User: The target is ribosome-binding factor A from Dehalococcoides mccartyi.

Target sequence: MSRRIKKLNQLFRADISALLQKEIRDPRLDTLLSVNEVDISEDMRHANVYVSHLAGDEHKDEILAALNAAAGFFRTEIAKKTDIRYMPVFHFVWDITIERGVRLNTLIDQVIHHQPED

Starting binder: SEERLEAYKELLAAILKEFQKFVKDFLKKQNDLEDLKKNLKDMKKFKKKLKKIIKENPTDDEEALRRENILLQHVNFFIRFLKKKIERAKKAQ

In silico complex, binder last:
């Protein structure tokens, strides 16, 4: 990943976070939404925006629907303050690293198919 | 060991659930200024406990490191949120 793209990822993360705090009026989107990471593609056509909610994933589907419906708004507002040739299209994705990164299948397999440790 | 690393990742998931419960409980009730100050104090204690656990479980596993970072980011975010609500409650006086 280039140094330029790494800097843009950090900038977009901060800018999207600020817009969520200040500009969004959708009731499905509150001020406890966290933007964890932005991952701009190398061709700069797309960016995955990883989000979570501090209270958990109970309203995940509603939050994602509202965020992706507003993706054009985020793209437009950030383009106003960013000097780049082409603004990527944003795709909001739920960040499951903590909640599902644990290998639940591995833990279940260890309980069901008990094996001595080497 | 791989077993100890997976147990550590499960511990981090349990800590996330504890944090999420704290936030859910906060959202379910009206919080006056004294409630906000108590919640901030409790969350700072929670942060100290989390940082101790991270220090005691050094790792170079990228997934575990990302989980540690996200957890700290969430806790710090909620602390900032509480501080903002406290300042707004003081100004409304």
């Amino acid at each position: 990943m280039s140094r330029r793209i790494k800097k843009l990822n950090q900038l977009f993360r901060a800018d999207i976070s600020a817009l969520l705090q200040k500009e969004i009026r959708d009731p499905r989107l509150d001020t406890l939404l966290s933007v964890n990471e932005v991952d701009i593609s190398e061709d700069m056509r797309h960016a995955n925006v990883y989000v979570s909610h501090l209270a958990g994933d109970e309203h995940k589907d509603e939050i994602l629907a509202a965020l992706n419906a507003a993706a054009g708004f985020f793209r437009t507002e950030i383009a106003k303050k960013t000097d780049i040739r082409y603004m990527p299209v944003f795709h909001f994705v739920w960040d499951i690293t903590i909640e599902r990164g644990v290998r639940l299948n591995t833990l279940i397999d260890q309980v069901i198919h008990h094996q001595p440790e080497d | 060991s791989e077993e100890r690393l997976e147990a550590y990742k499960e511990l981090l998931a349990a800590i996330l659930k504890e944090f999420q419960k704290f936030v859910k409980d906060f959202l379910k009730k009206q919080n006056d200024l004294e409630d906000l100050k108590k919640n901030l104090k409790d969350m700072k204690k929670f942060k100290k406990k989390l940082k101790k656990i991270i220090k005691e479980n050094p790792t170079d596993d990228e997934e575990a490191l990302r989980r540690e970072n996200i957890l700290l980011q969430h806790v710090n975010f909620f602390i900032r949120f509480l501080k903002k609500k406290i300042e707004r409650a003081k100004k409304a006086q």

All structures and binding outcomes here are predicted, not measured.

Would F81V make the binder better?

Model: Probably not; it looks worse. In the binder's third helix, Val81 still touches target Leu32, but neighbouring Phe77 loses that contact. The smaller side chain may cover this hydrophobic loop residue less well.

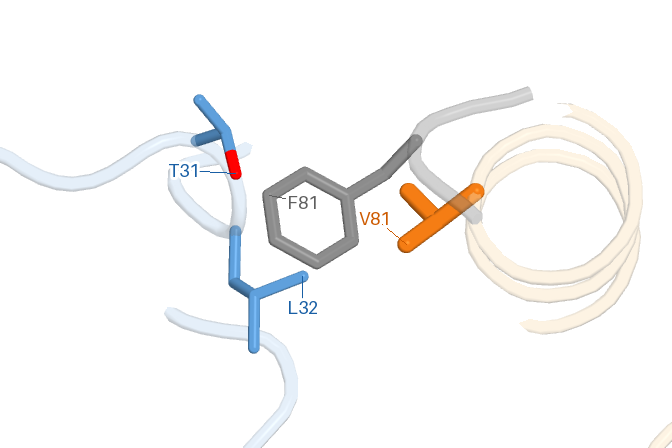
F81V near target Thr31 and Leu32, with the old side chain gray, the new one orange and target residues blue. Each close-up shows one of several predicted models, with close polar atoms joined by dashes; the text counts only contacts that most of the models share.

User: What does E6Y+F78Y do to affinity?

Model: Lowers it, by prediction. Tyr6, in the first helix, only grazes target Leu107. Phe78 meets both target Leu32 and Leu54, whereas Tyr78 keeps only Leu54, which binder Phe19 loses. A hydroxyl may suit this greasy patch poorly.

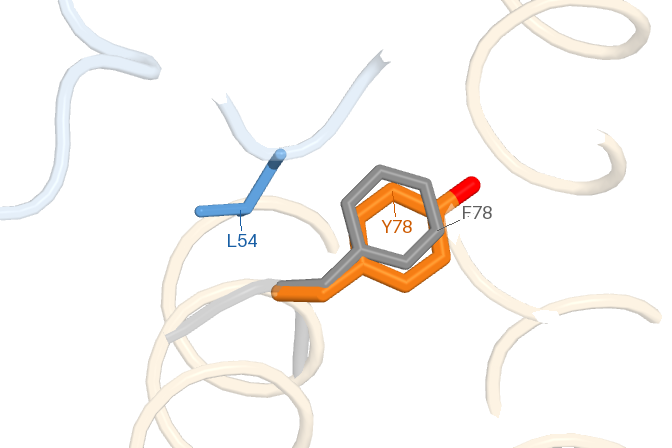
F78Y beside target Leu54, with the old binder laid onto the new pose.

User: Any binding penalty from I70M+F77Y?

Model: Yes, a predicted penalty. Met70 keeps target Ile98 and adds Asp95. Tyr77 gains hydrogen bonds to target Gln21 and the Thr31 backbone, but gives up Phe77's contacts with Leu32, Leu33 and Ser34. Either change could be responsible.

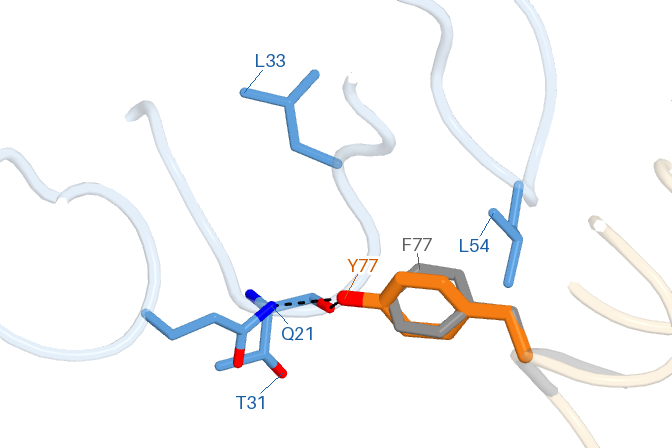
F77Y with target Gln21, Thr31, Leu33 and Leu54, the old binder overlaid on the new pose.

User: Would H74W+F78I improve the binder?

Model: Probably not; it looks far worse, with no reliable binding arrangement. In the template, still the starting design, His74 hydrogen-bonds to target Ser52 and Phe78 covers Leu32 and Leu54. Tryptophan may crowd the site while isoleucine underfills it.

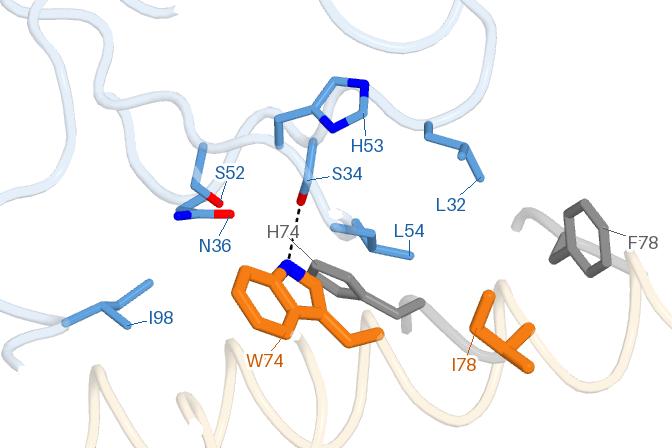
H74W+F78I near target Leu32, Ser52 and Leu54.

User: How does I70H+F77H affect affinity?

Model: Predicted affinity drops sharply, and the binder's placement becomes uncertain. Polar histidines may be poor substitutes for Ile70 against target Ile98 and Phe77 against Leu32 and Leu54.

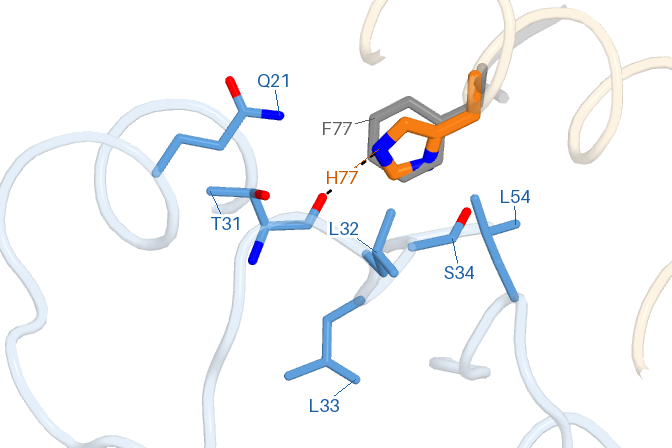
F77H near target Leu32, Ser34 and Leu54.

User: Any penalty from K24M+L27W?

Model: Yes, a large one is predicted. Both first-helix positions keep their target partners, Ala55 for Met24 and Leu32 for Trp27, which also reaches Asp30. The contacts don't explain the drop.

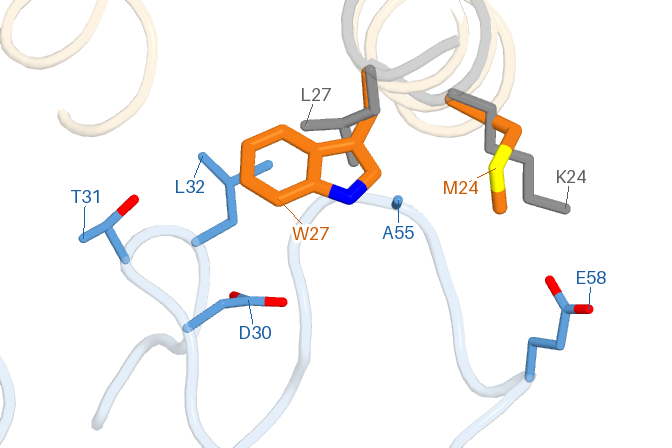
K24M+L27W with target Asp30, Leu32 and Ala55.

User: Would F19R make the binder better?

Model: Probably not; it looks far worse, and no dependable complex emerges. Phe19 rests against target Leu54, where burying arginine's charge is likely costly.

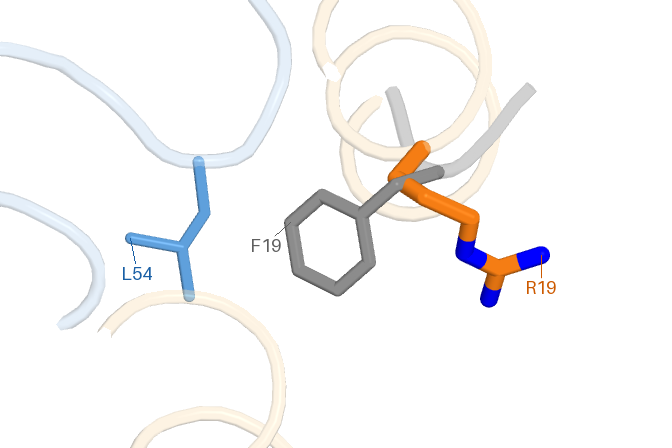
F19R near target Leu54, with the mutant laid onto the earlier design's pose.

User: What does L16Y do to affinity?

Model: Raises it, according to the prediction. Like leucine, Tyr16 lies against target Ile98. Elsewhere, binder His74 gains a hydrogen bond to target Ser34, while binder Gln73 loses one to Arg13. The ring may help indirectly, by adjusting how the helices sit. This mutant becomes the template.

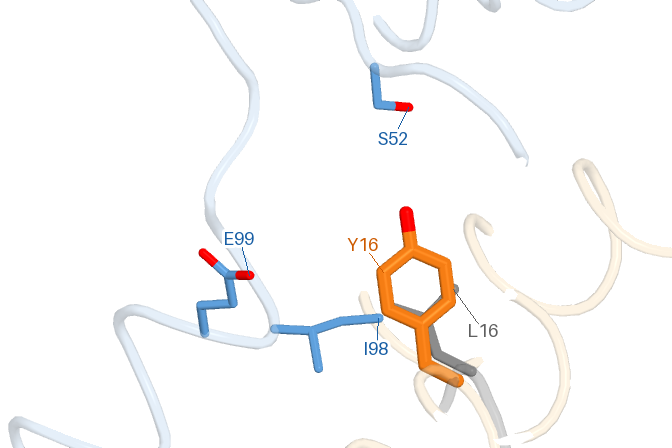
L16Y with target Ser52, Ile98 and Glu99.

User: Is there a binding cost to F19N+E63H?

Model: Yes, a cost is predicted. His63 only brushes target Thr97, as glutamate does. Asn19 loses target Leu54, and binder His74 loses Ser34. As with arginine, the likely problem is a polar side chain replacing the Phe19 ring.

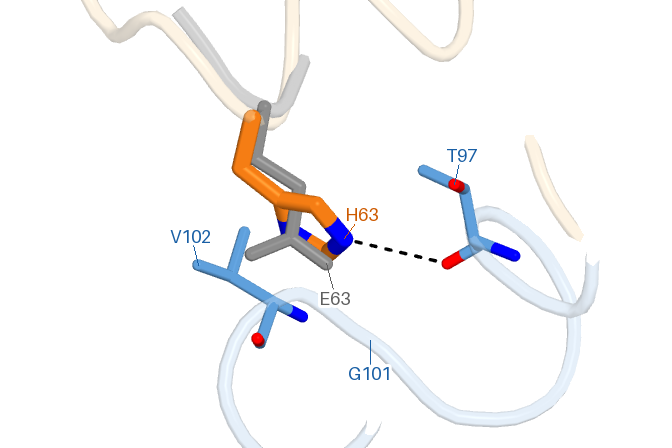
E63H near target Thr97, Gly101 and Val102.

User: Would Y16W be an improvement?

Model: Probably not; it looks worse. Trp16 keeps target Ile98, but binder His74 loses hydrogen bonds to target Ser34 and Asn36. The bulkier ring may shift the third helix.

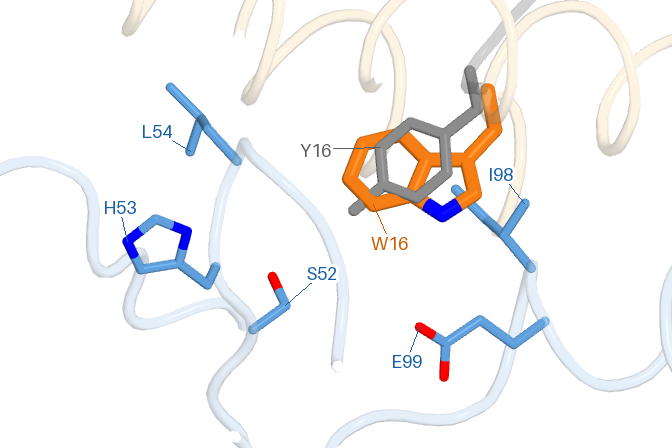
Y16W with target Ser52, Leu54 and Ile98.

User: What happens to affinity with Q20W+I70G?

Model: It falls steeply in the prediction, leaving no trustworthy placement. Gln20 fits against target Ala55 and Gly56, and Ile70 against Thr97 and Ile98. Tryptophan may crowd the first site, while glycine empties the second and can weaken a helix.

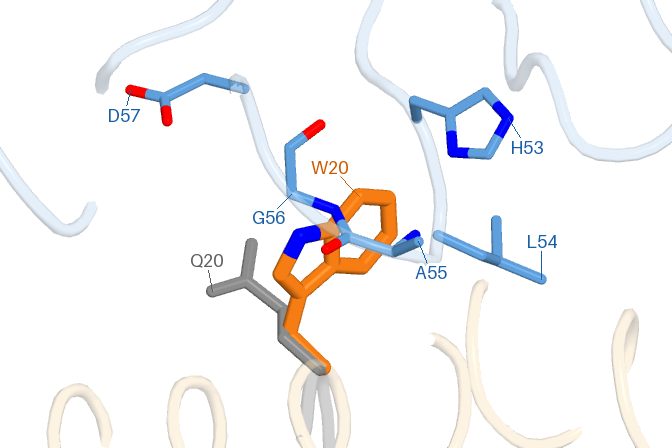
Q20W near target Ala55 and Gly56, with the mutant laid onto the earlier design's pose.

User: Any penalty from V23E+R67A?

Model: Yes, a heavy predicted one, and the binding position is uncertain. Glutamate puts a charge where Val23 meets target Leu54 and Ala55, and alanine cannot replace Arg67's hydrogen bond to the target's Thr97 backbone. Both could hurt.

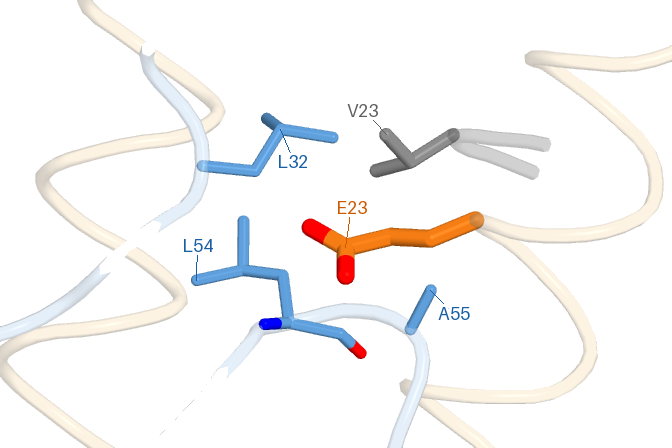
V23E near target Leu32, Leu54 and Ala55.

User: Would Q73L+F77Q make the binder better?

Model: Probably, yes. Position 73 stays at the fringe of the interface. Gln77 gives up phenylalanine's contact with target Leu32 but keeps Leu54, and hydrogen-bonds to Ser34 and the backbone of Thr31 and Leu33. Its flexible amide may suit this stretch better than a ring, though Leu73 could contribute. Both changes join the template.

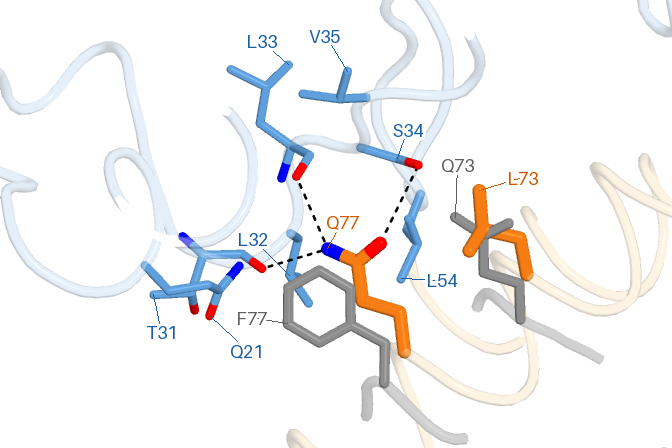
Q73L+F77Q with target Thr31, Leu33, Ser34 and Leu54.

User: What does Y16K+F81Y do to affinity?

Model: Nothing meaningful; predicted affinity holds steady. Lys16 loses target Ile98 and binder Arg67 loses its bond to the Thr97 backbone, while Tyr81 keeps target Leu32. The contacts don't explain why these losses are tolerated. The template stays as it is.

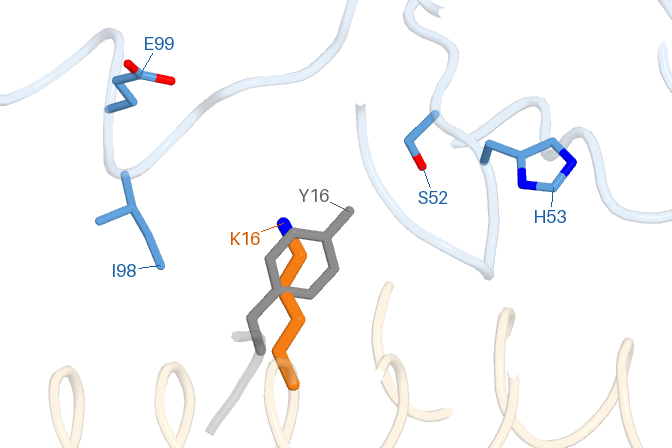
Y16K near target Ile98 and Glu99.

User: Any binding penalty from V23A+R67H?

Model: Yes, a large predicted penalty. Ala23 keeps target Leu54 but loses Ala55, and His67 keeps Ile98 but loses the Thr97 backbone bond. Binder His74 also loses its bonds to target Ser34 and Asn36. The shorter side chains may reseat the binder, and new backbone bonds from its Gln20 and Lys24 apparently don't compensate.

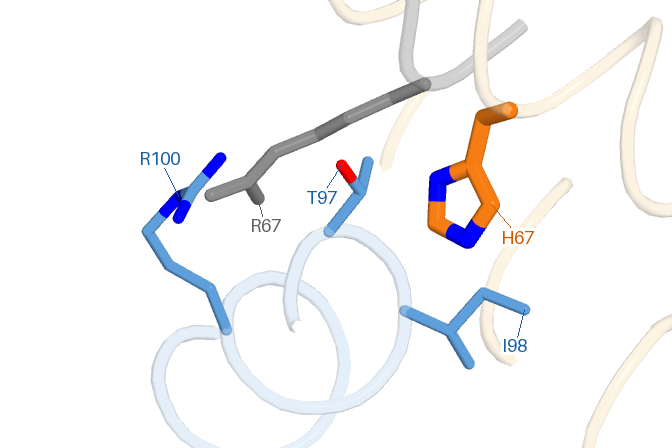
R67H with target Thr97, Ile98 and Arg100.

User: Would R66H+F81I help?

Model: Probably not; it looks far worse. Arg66 forms salt bridges with target Glu37 and Asp95, which mostly neutral His66 replaces with hydrogen bonds. Ile81 moves from target Leu32 to Thr31, and binder Gln77 loses Ser34. Both ends of the helix may lose their grip.

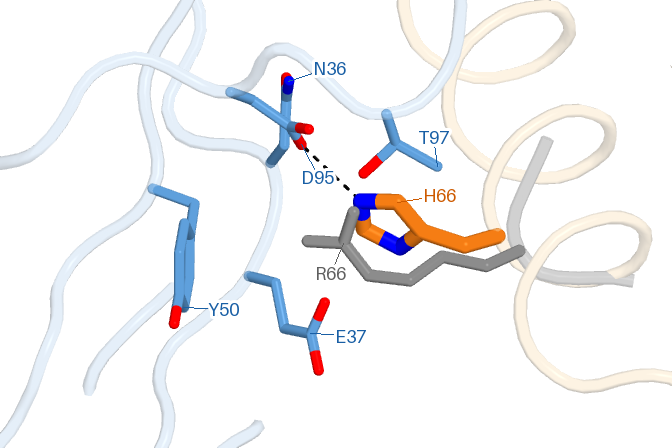
R66H with target Glu37, Asp95 and Thr97.

User: What does E63A+L71Q do to affinity?

Model: Raises it, by prediction. Ala63 drops a marginal contact with target Thr97, and Gln71, like leucine, only skims Ile98. The benefit may be indirect: binder Gln20 gains a hydrogen bond to target Glu99, and binder Arg67 one to the Ile98 backbone. Both changes are kept.

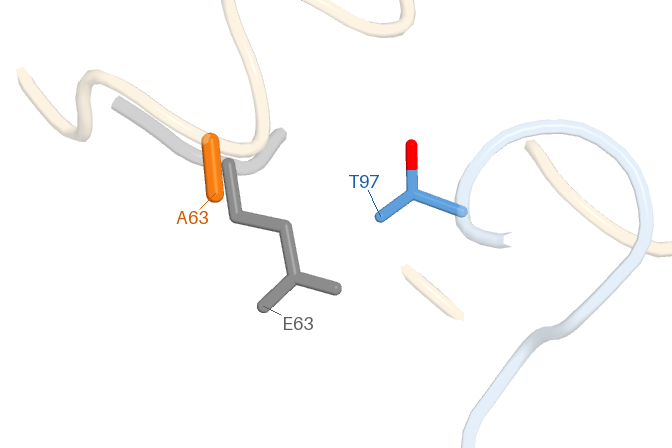
E63A near target Thr97.

User: Which design is best overall?

Model: The one carrying L16Y+E63A+L71Q+Q73L+F77Q. It is predicted to bind far better than the start, with a confidently modelled interface.

Its sequence: SEERLEAYKELLAAIYKEFQKFVKDFLKKQNDLEDLKKNLKDMKKFKKKLKKIIKENPTDDEAALRRENIQLLHVNQFIRFLKKKIERAKKAQ

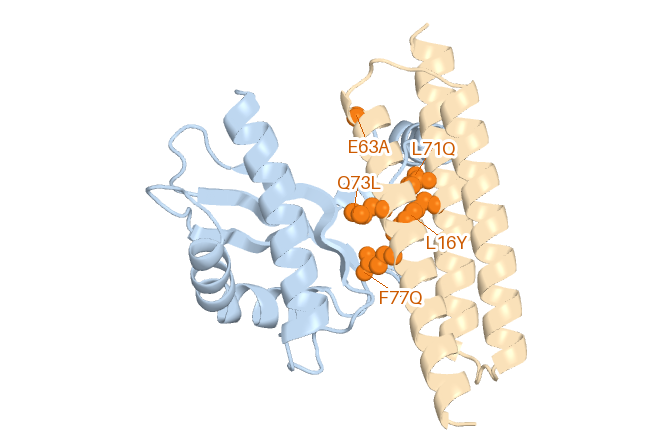
The final complex, with the target pale blue, the binder pale orange and side chains that differ from the start as orange spheres.

User: What does this target want from a binder?

Model: The predictions favor hydrophobic cover for the target's Leu32, Leu54 and Ala55, supplied by binder Phe19, Val23, Leu27, Phe78 and Phe81. Target Ile98 is covered by binder Ile70 and Tyr16. Tyrosine beats leucine and tryptophan there, although lysine is tolerated alongside F81Y.

Around these patches, they favor well-placed polar groups. Binder Arg66 pairs with target Glu37 and Asp95, Arg67 bonds to the backbone around Thr97, and Gln20 to Glu99. Binder His74 bonds to target Ser34, Asn36 and Ser52, and Gln77 to Ser34 and the nearby backbone.

The clearest things to avoid are a charged or polar residue at binder position 19, valine at 81 and tryptophan at 16. Replacing Val23, Arg66, Arg67, Ile70, His74 or Phe78, or putting tryptophan at 20 or 27, also looks unfavorable, but that evidence comes from paired changes, so individual blame is uncertain.